Mutating an antibody Fv against a DUF3791 domain-containing protein

The surface this antibody covers is mostly helical, with a hydrophobic patch beside a run of acidic side chains. It belongs to a DUF3791 domain-containing protein from the FCB group of bacteria, and the sequence may be just one domain. All structures and binding effects here are inferred by computation, and none has been observed experimentally.

Target: MTYEQLDFTTYCIGLLACRLGMNQRDVYDKLKESSILDDYIVKAYEVLHTFSSDYIADDLLGYMKEKGVIE

Starting Fv: VH: EVQLVESGGGLVQPGGSLRLSCVASGFTFSYYSMNWVRQAPGKGLEWLSYISSYEGYTYYADSVKGRFTISRDNAKNSMYLQMNSLRAEDTAVYYCVRRDYRSGGGGGGKTFESWGQGTLVTVSS VL: DIVMTQSPLSLPVTPGEPASISCRSSQSLLLTDRTKLDWYLQKPGQSPQLLIYLGSNRASGVPDRFSGSGSGTDFTLKISRVEAEDVGVYYCMQDFGTYTFGQGTRLEIK

Predicted complex (target, then binder):
């Protein structure tokens, strides 16, 4: 994981923590458990980081719901 | 059940203004991003605008940017589209649309699954 | 901006026969293994309804005679045997950072 990927991952966790009313550790655990963190956020960094923050947050929330780690 | 009901359409002269409303029921409105999509008579669908569930951030298609304003009032379960400087090409049926999250099973994700019935705006001199 | 181009724009079909609708995007809609492409059907006098999401997944209640395929920039919706209830306008839509519909394909019974 590069520095830029790490920084973006931290940013995404912050967005989701705000949206879900959860602490960042719990968000990280859910993203790791679902493999969204490694297989999507990190892997798709080059494209995802160019999207608006609200699009990113809504996209990730939908994926987390698909994976069953949120309701 | 999810219900979206648009209102406020009508006949307006070019250069005029009109405000559309969408009243939502059957879900927790404040959790969802909301969209406006329009369809000119006999033509295809055009996405216009998005308002986020969190902090009310707004986004617009280039065709309406600067003329249209999306807003929401979560206490009233309502979304609005303020349309200014209307043109003949803005004549269309305007749909209120919620993006739905699909849970469980294969191939989930966000979709435009919940649509209102639409409200007609006619811009004519 | 991503341009979505459908063909044909008009598709007359005999009941019981197959139909195929093409959609092409001006750039790839593939993000990792996820294809950011939906298909919608608008039946006469109705609001649009979801048929296919993420390229190939059927929405709830959509018959298995509908299938979506393709990746990258070229996508196809197929109907294995057209029924009278399938009449309407079919739209593809990209969901790759923004939202853009194709022009629509009108399916009619001839």
């Amino acid at each position: 994981m590069t520095y830029e990927q790490l920084d973006f991952t931290t940013y995404c966790i912050g967005l989701l923590a705000c949206r879900l009313g959860m602490n960042q550790r719990d968000v990280y655990d859910k993203l790791k458990e679902s493999s969204i963190l490694d297989d999507y956020i990190v892997k798709a960094y080059e494209v995802l980081h160019t999207f608006s923050s609200d699009y990113i947050a809504d996209d990730l929330l939908g994926y987390m719901k698909e994976k069953g780690v949120i309701e | 059940e999810v219900q979206l009901v648009e209102s406020g359409g009508g006949l307006v002269q070019p250069g005029g203004s009109l405000r559309l409303s969408c009243v939502a029921s059957g879900f927790t409105f404040s959790y969802y991003s909301m969209n406006w999509v329009r369809q000119a008579p006999g033509k295809g669908l055009e996405w216009l605008s998005y308002i986020s569930s969190y902090e009310g951030y707004t986004y617009y298609a280039d065709s309406v940017k600067g003329r249209f304003t999306i807003s929401r009032d979560n206490a009233k379960n309502s979304m609005y589209l303020q349309m200014n400087s209307l043109r003949a090409e803005d004549t269309a049926v305007y749909y209120c649309v919620r993006r739905d999250y699909r849970s469980g099973g294969g191939g989930g994700g966000k979709t435009f699954e919940s649509w209102g019935q639409g409200t007609l705006v006619t811009v004519s001199s | 901006d991503i341009v979505m181009t459908q063909s044909p724009l008009s598709l007359p079909v005999t009941p019981g026969e197959p139909a195929s609708i093409s959609c092409r995007s001006s750039q790839s809609l593939l993000l990792t293994d996820r294809t950011k492409l939906d298909w919608y059907l608008q039946k006469p006098g109705q609001s649009p309804q979801l048929l296919i999401y993420l390229g190939s997944n059927r929405a709830s209640g959509v018959p298995d005679r509908f299938s979506g395929s393709g990746s990258g920039t070229d996508f196809t919706l197929k109907i294995s045997r057209v029924e009278a209830e399938d009449v309407g306008v079919y739209y593809c839509m990209q969901d790759f950072g923004t939202y853009t519909f194709g022009q629509g394909t009108r399916l009619e019974i001839k």

Numbering is sequential along each chain, with no antibody scheme. Antibody residues are marked heavy or light, and unmarked ones are the target's. At the start, the light chain covers Tyr40, Ala44, Val47, Leu48, Phe51 and Tyr55 and forms salt bridges with Asp59 and Glu66. The heavy chain lies mainly over Asp54, Asp58, Leu61, Gly62 and Lys65. Each round mutates the working design, meaning the best so far, and is compared with it.

The first round, light Arg34Trp, is predicted to bind worse. This CDR-L1 arginine rests against Tyr40 and Tyr63 while its charged tip pairs with Glu66. Tryptophan offers a broad ring but no charge, so the lost salt bridge is a plausible cause, though the variant cannot be placed reliably on the target.

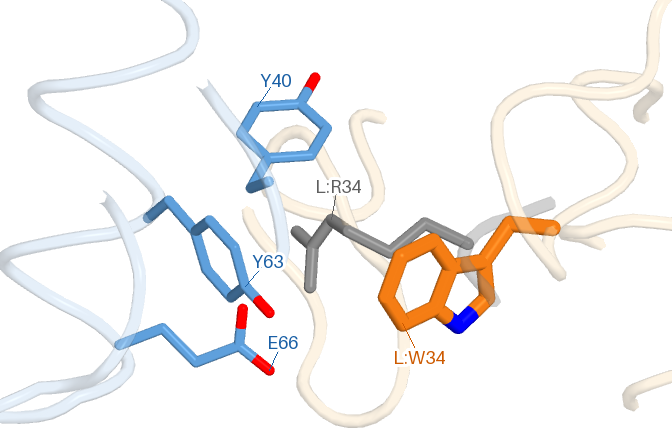
Light Arg34Trp with Tyr40, Tyr63 and Glu66, showing the old side chain in gray, the new one in orange and target residues in blue. Each close-up shows one of several predicted models, with close polar atoms joined by dashes; the text counts only contacts that most of the models share.

Heavy Tyr57Phe/light Leu31Tyr is a much poorer predicted binder. Heavy Tyr57 in CDR-H2 touches Asp54, and light Leu31 in CDR-L1 nestles among Tyr40, Ala44, Val47 and Leu48. The modelled complex becomes uncertain. A tyrosine may be too large for the leucine's spot, but the hydroxyl removed from heavy 57 could also matter.

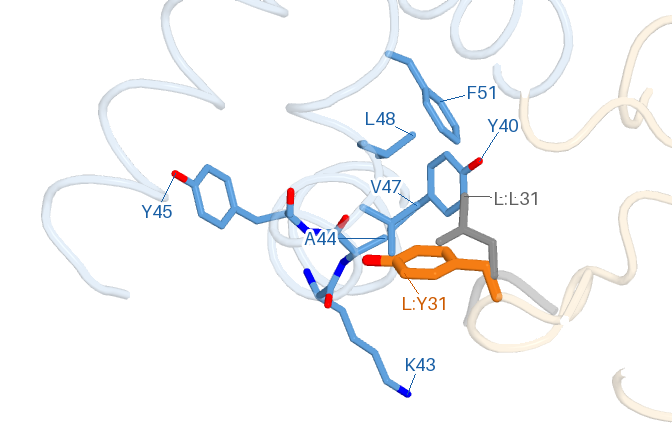
Light Leu31Tyr, overlaid on the earlier complex, with target residues including Tyr40, Ala44, Val47 and Leu48.

With heavy Tyr59Phe/Ser103Thr, the Fv is less likely to bind, by the model. Neither ring at heavy 59 makes a consistent target contact. In CDR-H3, heavy Ser103 lies against Lys65, whereas the threonine meets Glu71 at the target's C-terminus. That suggests a shifted loop, although neither mutation can be singled out.

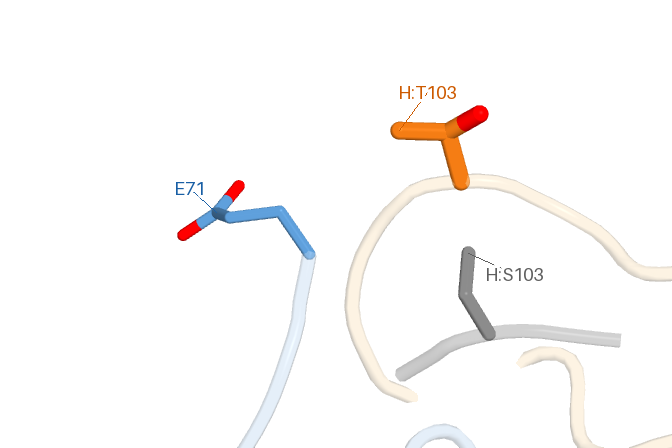
Heavy Ser103Thr with Glu71, the old binder overlaid on the new complex.

Heavy Gly108Leu/light Gly97Arg is predicted to diminish binding sharply. Heavy Gly108 in CDR-H3 only grazes Glu66, while light Gly97 in CDR-L3 hydrogen bonds through its backbone to Tyr55. No dependable binding arrangement emerges for the variant. Glycine permits tight turns and close approaches, and a large side chain at either site could spoil those.

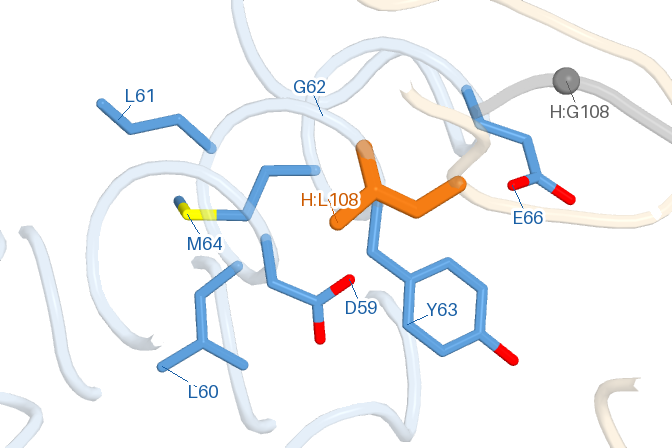
Heavy Gly108Leu, overlaid on the earlier complex, with target residues including Gly62, Tyr63 and Glu66.

Heavy Tyr101Trp/Arg102Ala, both in CDR-H3, is predicted to bind better. Heavy Tyr101 hydrogen bonds to Asp58 and lies across Leu61, Gly62 and Lys65. The tryptophan gives up that bond and sits against Leu61 and Ile70, a nonpolar setting that should suit its larger ring. Heavy Arg102 only brushes Gly62, Lys65 and Glu66, so the alanine, still just reaching Lys65, sacrifices little. Nearby, heavy Tyr50 gains a hydrogen bond to Ser52 and heavy Arg99 meets Asp58, while heavy Lys110 leaves Asp58 and Asp59. The two mutations enter the working design together, with their separate shares unknown.

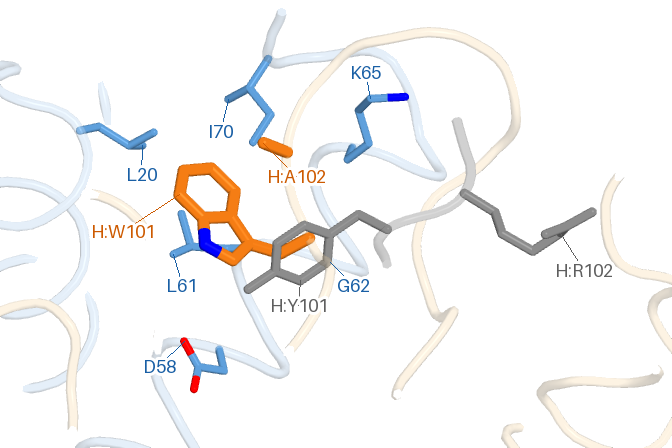
Heavy Tyr101Trp/Arg102Ala with target residues including Asp58, Leu61, Lys65 and Ile70.

Next, heavy Ser33Lys/Ser52Thr gives a better predicted binder. In CDR-H1, heavy Ser33 hydrogen bonds to Asp58, whereas the longer, positive lysine forms salt bridges with both Asp54 and Asp58. Those aspartates are a helical turn apart, convenient for one amine. Heavy Thr52 in CDR-H2 keeps the serine's contact with Asp54. Heavy Trp101 now covers Gly62 and Lys65, and heavy Lys110 returns to Asp58, while heavy Tyr50 and heavy Arg99 loosen their contacts. Charge pairing is an appealing explanation, but the lysine is never tested alone. Both mutations are carried forward.

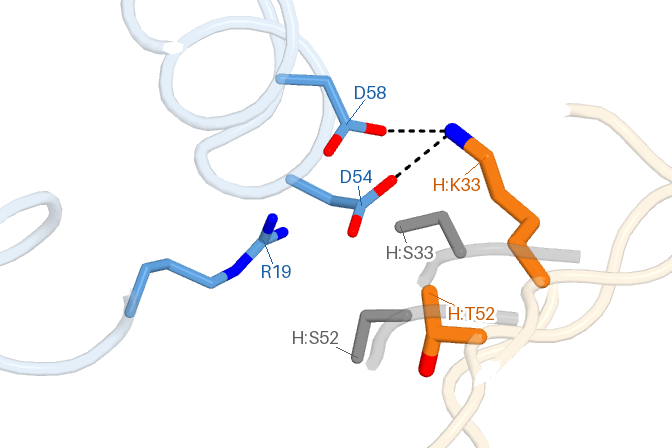
Heavy Ser33Lys/Ser52Thr with Arg19, Asp54 and Asp58.

Heavy Gly107Tyr leaves the Fv far less likely to bind, by the model. The glycine has no stable target contact, and the tyrosine merely skims Glu66, so contacts explain little. The site lies in the glycine run of CDR-H3, which may need its flexibility to fold beside the target.

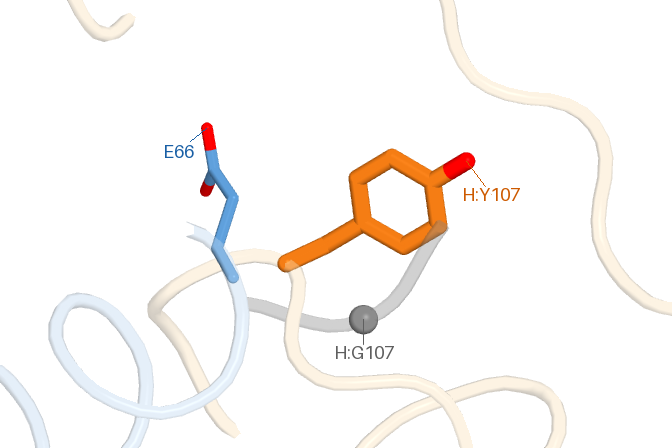
Heavy Gly107Tyr with Glu66, the old binder overlaid on the new complex.

For heavy Ser103Arg, the prediction is much worse binding. By now the serine has no lasting contact with the target, and the arginine finds none. The losses appear in CDR-L1, where the working design has a hydrogen bond from light Asp33 to Tyr63 and a salt bridge from light Arg34 to Asp59. Both disappear, hinting that a change in CDR-H3 can alter how the whole Fv sits.

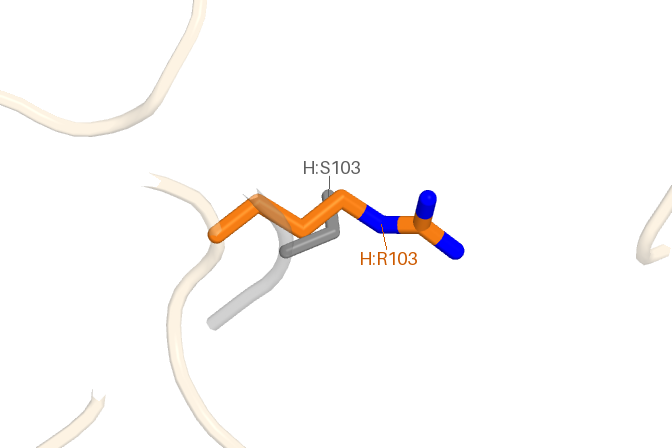
Heavy Ser103Arg, with no target residue close enough to draw.

Heavy Tyr54Glu is predicted to bind about equally well. This CDR-H2 tyrosine touches Cys18 and Arg19 in the starting complex, but has no regular partner in the working design. The glutamate has none either, which probably explains why so different a side chain is tolerated. The tyrosine stays.

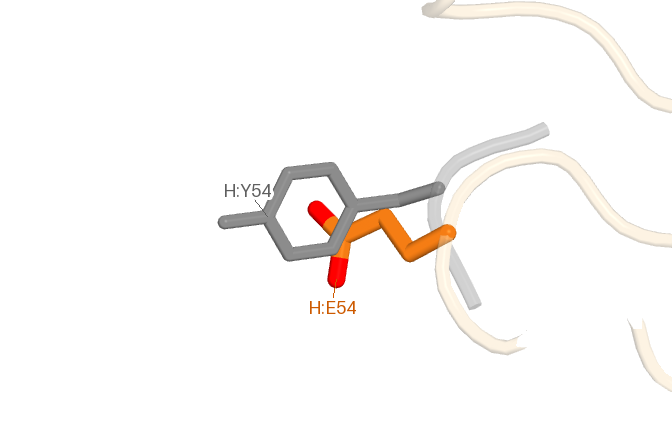
Heavy Tyr54Glu, with no target residue near enough to show.

Light Gly97Pro makes a far poorer predicted binder. Proline touches Phe51 and Tyr55, but the glycine's backbone hydrogen bond to Tyr55 is gone. Proline has no amide hydrogen and restricts the backbone, so the added nonpolar contact apparently cannot replace glycine's geometry. The earlier variant with arginine here fits that reading.

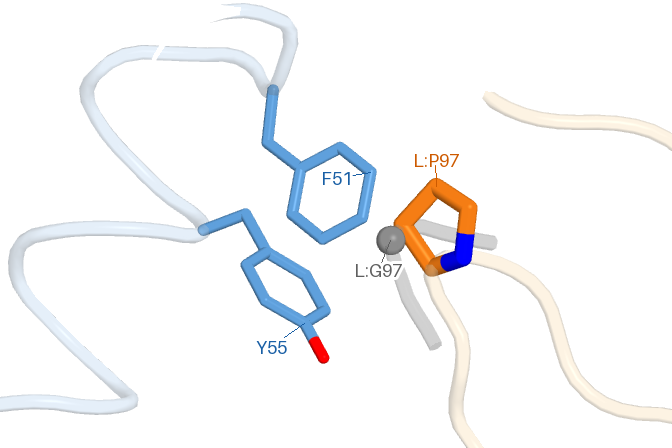
Light Gly97Pro with Phe51 and Tyr55.

Heavy Tyr50Arg/Trp101Gln is predicted to diminish binding greatly. Heavy Tyr50 in CDR-H2 is in only faint contact with Ser52 and Asp54, and the arginine engages nothing consistently despite the acids nearby. The glutamine meets Asp58 but abandons the tryptophan's place on Leu61, Gly62 and Lys65. Heavy Lys33 lies closer against Asp54, while heavy Lys110 loses its salt bridge to Asp58. Uncovering the helix face may be the main cost, though either mutation could contribute.

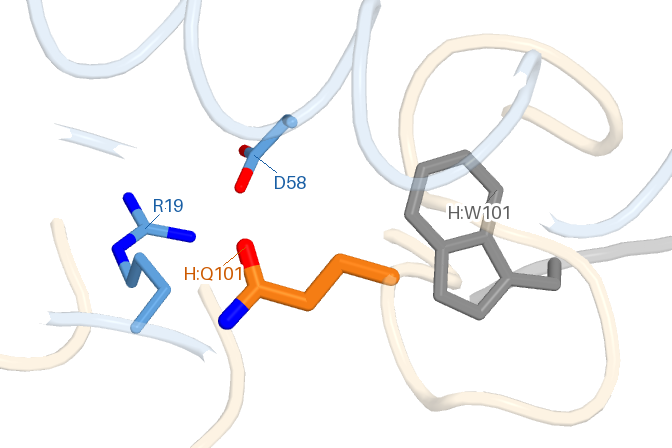
Heavy Trp101Gln with Arg19 and Asp58, the old binder overlaid on the new complex.

Light Leu31Met/Phe96Asn is much less likely to bind, by the model. Light Leu31 fills the patch from Tyr40 to Leu48, and light Phe96 in CDR-L3 covers the adjoining Val47 and Phe51. The variant has no trustworthy placement. Methionine is hydrophobic but more flexible than leucine, and asparagine is small and polar, so together they probably fit this greasy surface poorly.

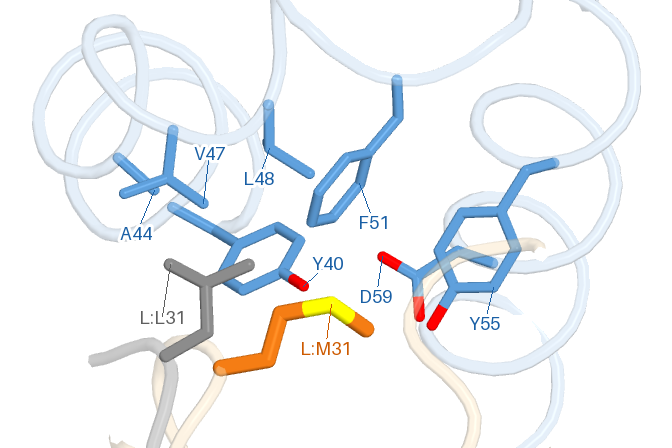
Light Leu31Met, overlaid on the earlier complex, with target residues including Tyr40, Ala44, Val47 and Leu48.

Heavy Lys110Met is predicted to boost binding. The CDR-H3 lysine lies against Asp58 and forms a salt bridge with it, while the methionine hardly reaches it. Heavy Tyr50 gains a hydrogen bond to Asp54, and heavy Lys33 comes near Arg19, a normally unfavorable meeting of like charges. Since heavy Lys33 already pairs with Asp58, a second lysine may be redundant, and a neutral chain of similar length may ease the crowding of charge. The methionine joins the working design.

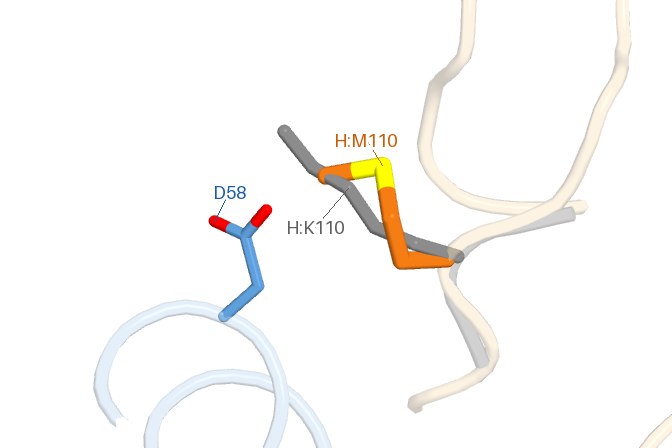
Heavy Lys110Met with Asp58.

With heavy Tyr50Asn/Trp101Ser, the Fv is predicted to bind worse. The asparagine preserves the hydrogen bond to Asp54 but lacks the ring's wider contact. Heavy Trp101 now spans Asp58, Leu61, Gly62 and Lys65, of which the serine only brushes Lys65. Neighbors adjust: heavy Asp100 pairs with Lys65, heavy Met110 reaches Gly62, heavy Tyr59 moves from Ser52 to Asp54, and heavy Lys33 leaves Arg19. Light Asp33 loses its bond to Tyr63. The new contacts seem insufficient to replace the two aromatic rings.

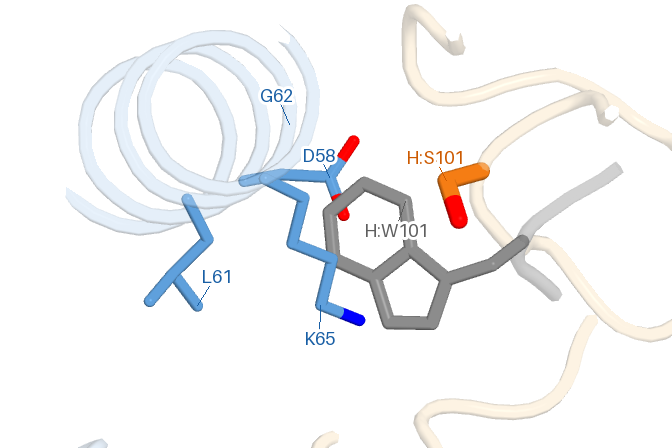
Heavy Trp101Ser with Asp58, Leu61, Gly62 and Lys65.

Heavy Gly107Ile/light Leu31Pro is a substantially poorer predicted binder. The glycine just reaches Glu66, and the isoleucine holds no target contact. The proline keeps Tyr40 but loses the leucine's contacts with Ala44, Val47 and Leu48. An underfilled patch and a stiffer CDR-H3 are both plausible causes, particularly as tyrosine at heavy 107 is unfavorable by itself.

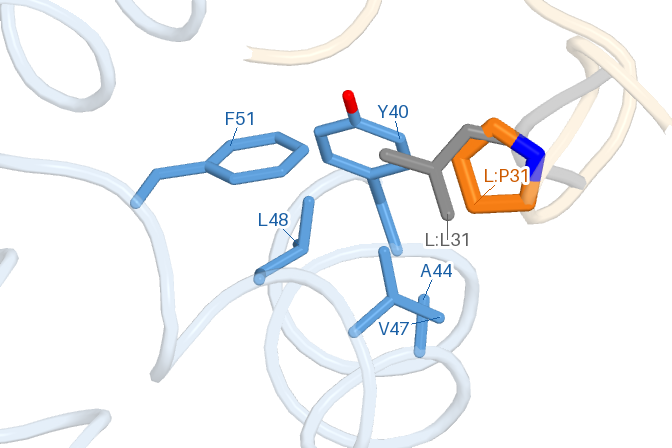
Light Leu31Pro with Tyr40, Ala44, Val47, Leu48 and Phe51.

The best design overall carries heavy Ser33Lys/Ser52Thr/Tyr101Trp/Arg102Ala/Lys110Met and the original light chain. It is predicted to bind far better than the start, and its interface is modelled with confidence.

Final Fv: VH: EVQLVESGGGLVQPGGSLRLSCVASGFTFSYYKMNWVRQAPGKGLEWLSYITSYEGYTYYADSVKGRFTISRDNAKNSMYLQMNSLRAEDTAVYYCVRRDWASGGGGGGMTFESWGQGTLVTVSS VL: DIVMTQSPLSLPVTPGEPASISCRSSQSLLLTDRTKLDWYLQKPGQSPQLLIYLGSNRASGVPDRFSGSGSGTDFTLKISRVEAEDVGVYYCMQDFGTYTFGQGTRLEIK

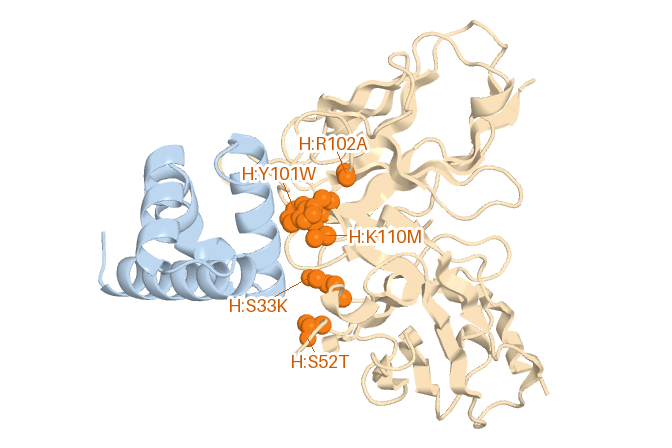
The final complex, with the target pale blue, the binder pale orange and side chains that differ from the start as orange spheres.

For this target, the predictions favor hydrophobic cover from Tyr40 to Phe51, supplied by light Leu31 and light Phe96, with light Asp95 and the backbone of light Gly97 hydrogen bonding to Tyr55. They favor positive side chains that actually reach the acids: heavy Lys33 at Asp54 and Asp58, light Arg34 at Asp59 and Glu66, and light Lys36 at Asp59. The best design also has a large aromatic at heavy 101 over Leu61, Gly62 and Lys65, heavy Tyr50 and Thr52 against Asp54, light Asp33 bonded to Tyr63, and a neutral methionine at heavy 110.

The predictions argue against bulk at heavy 107, proline at light 97, tryptophan at light 34, and extra positive charge without a partner of its own, as at heavy 103 and 110. They also discourage replacing light Leu31, light Phe96, heavy Tyr50 or heavy Trp101, though that evidence comes only from paired mutations.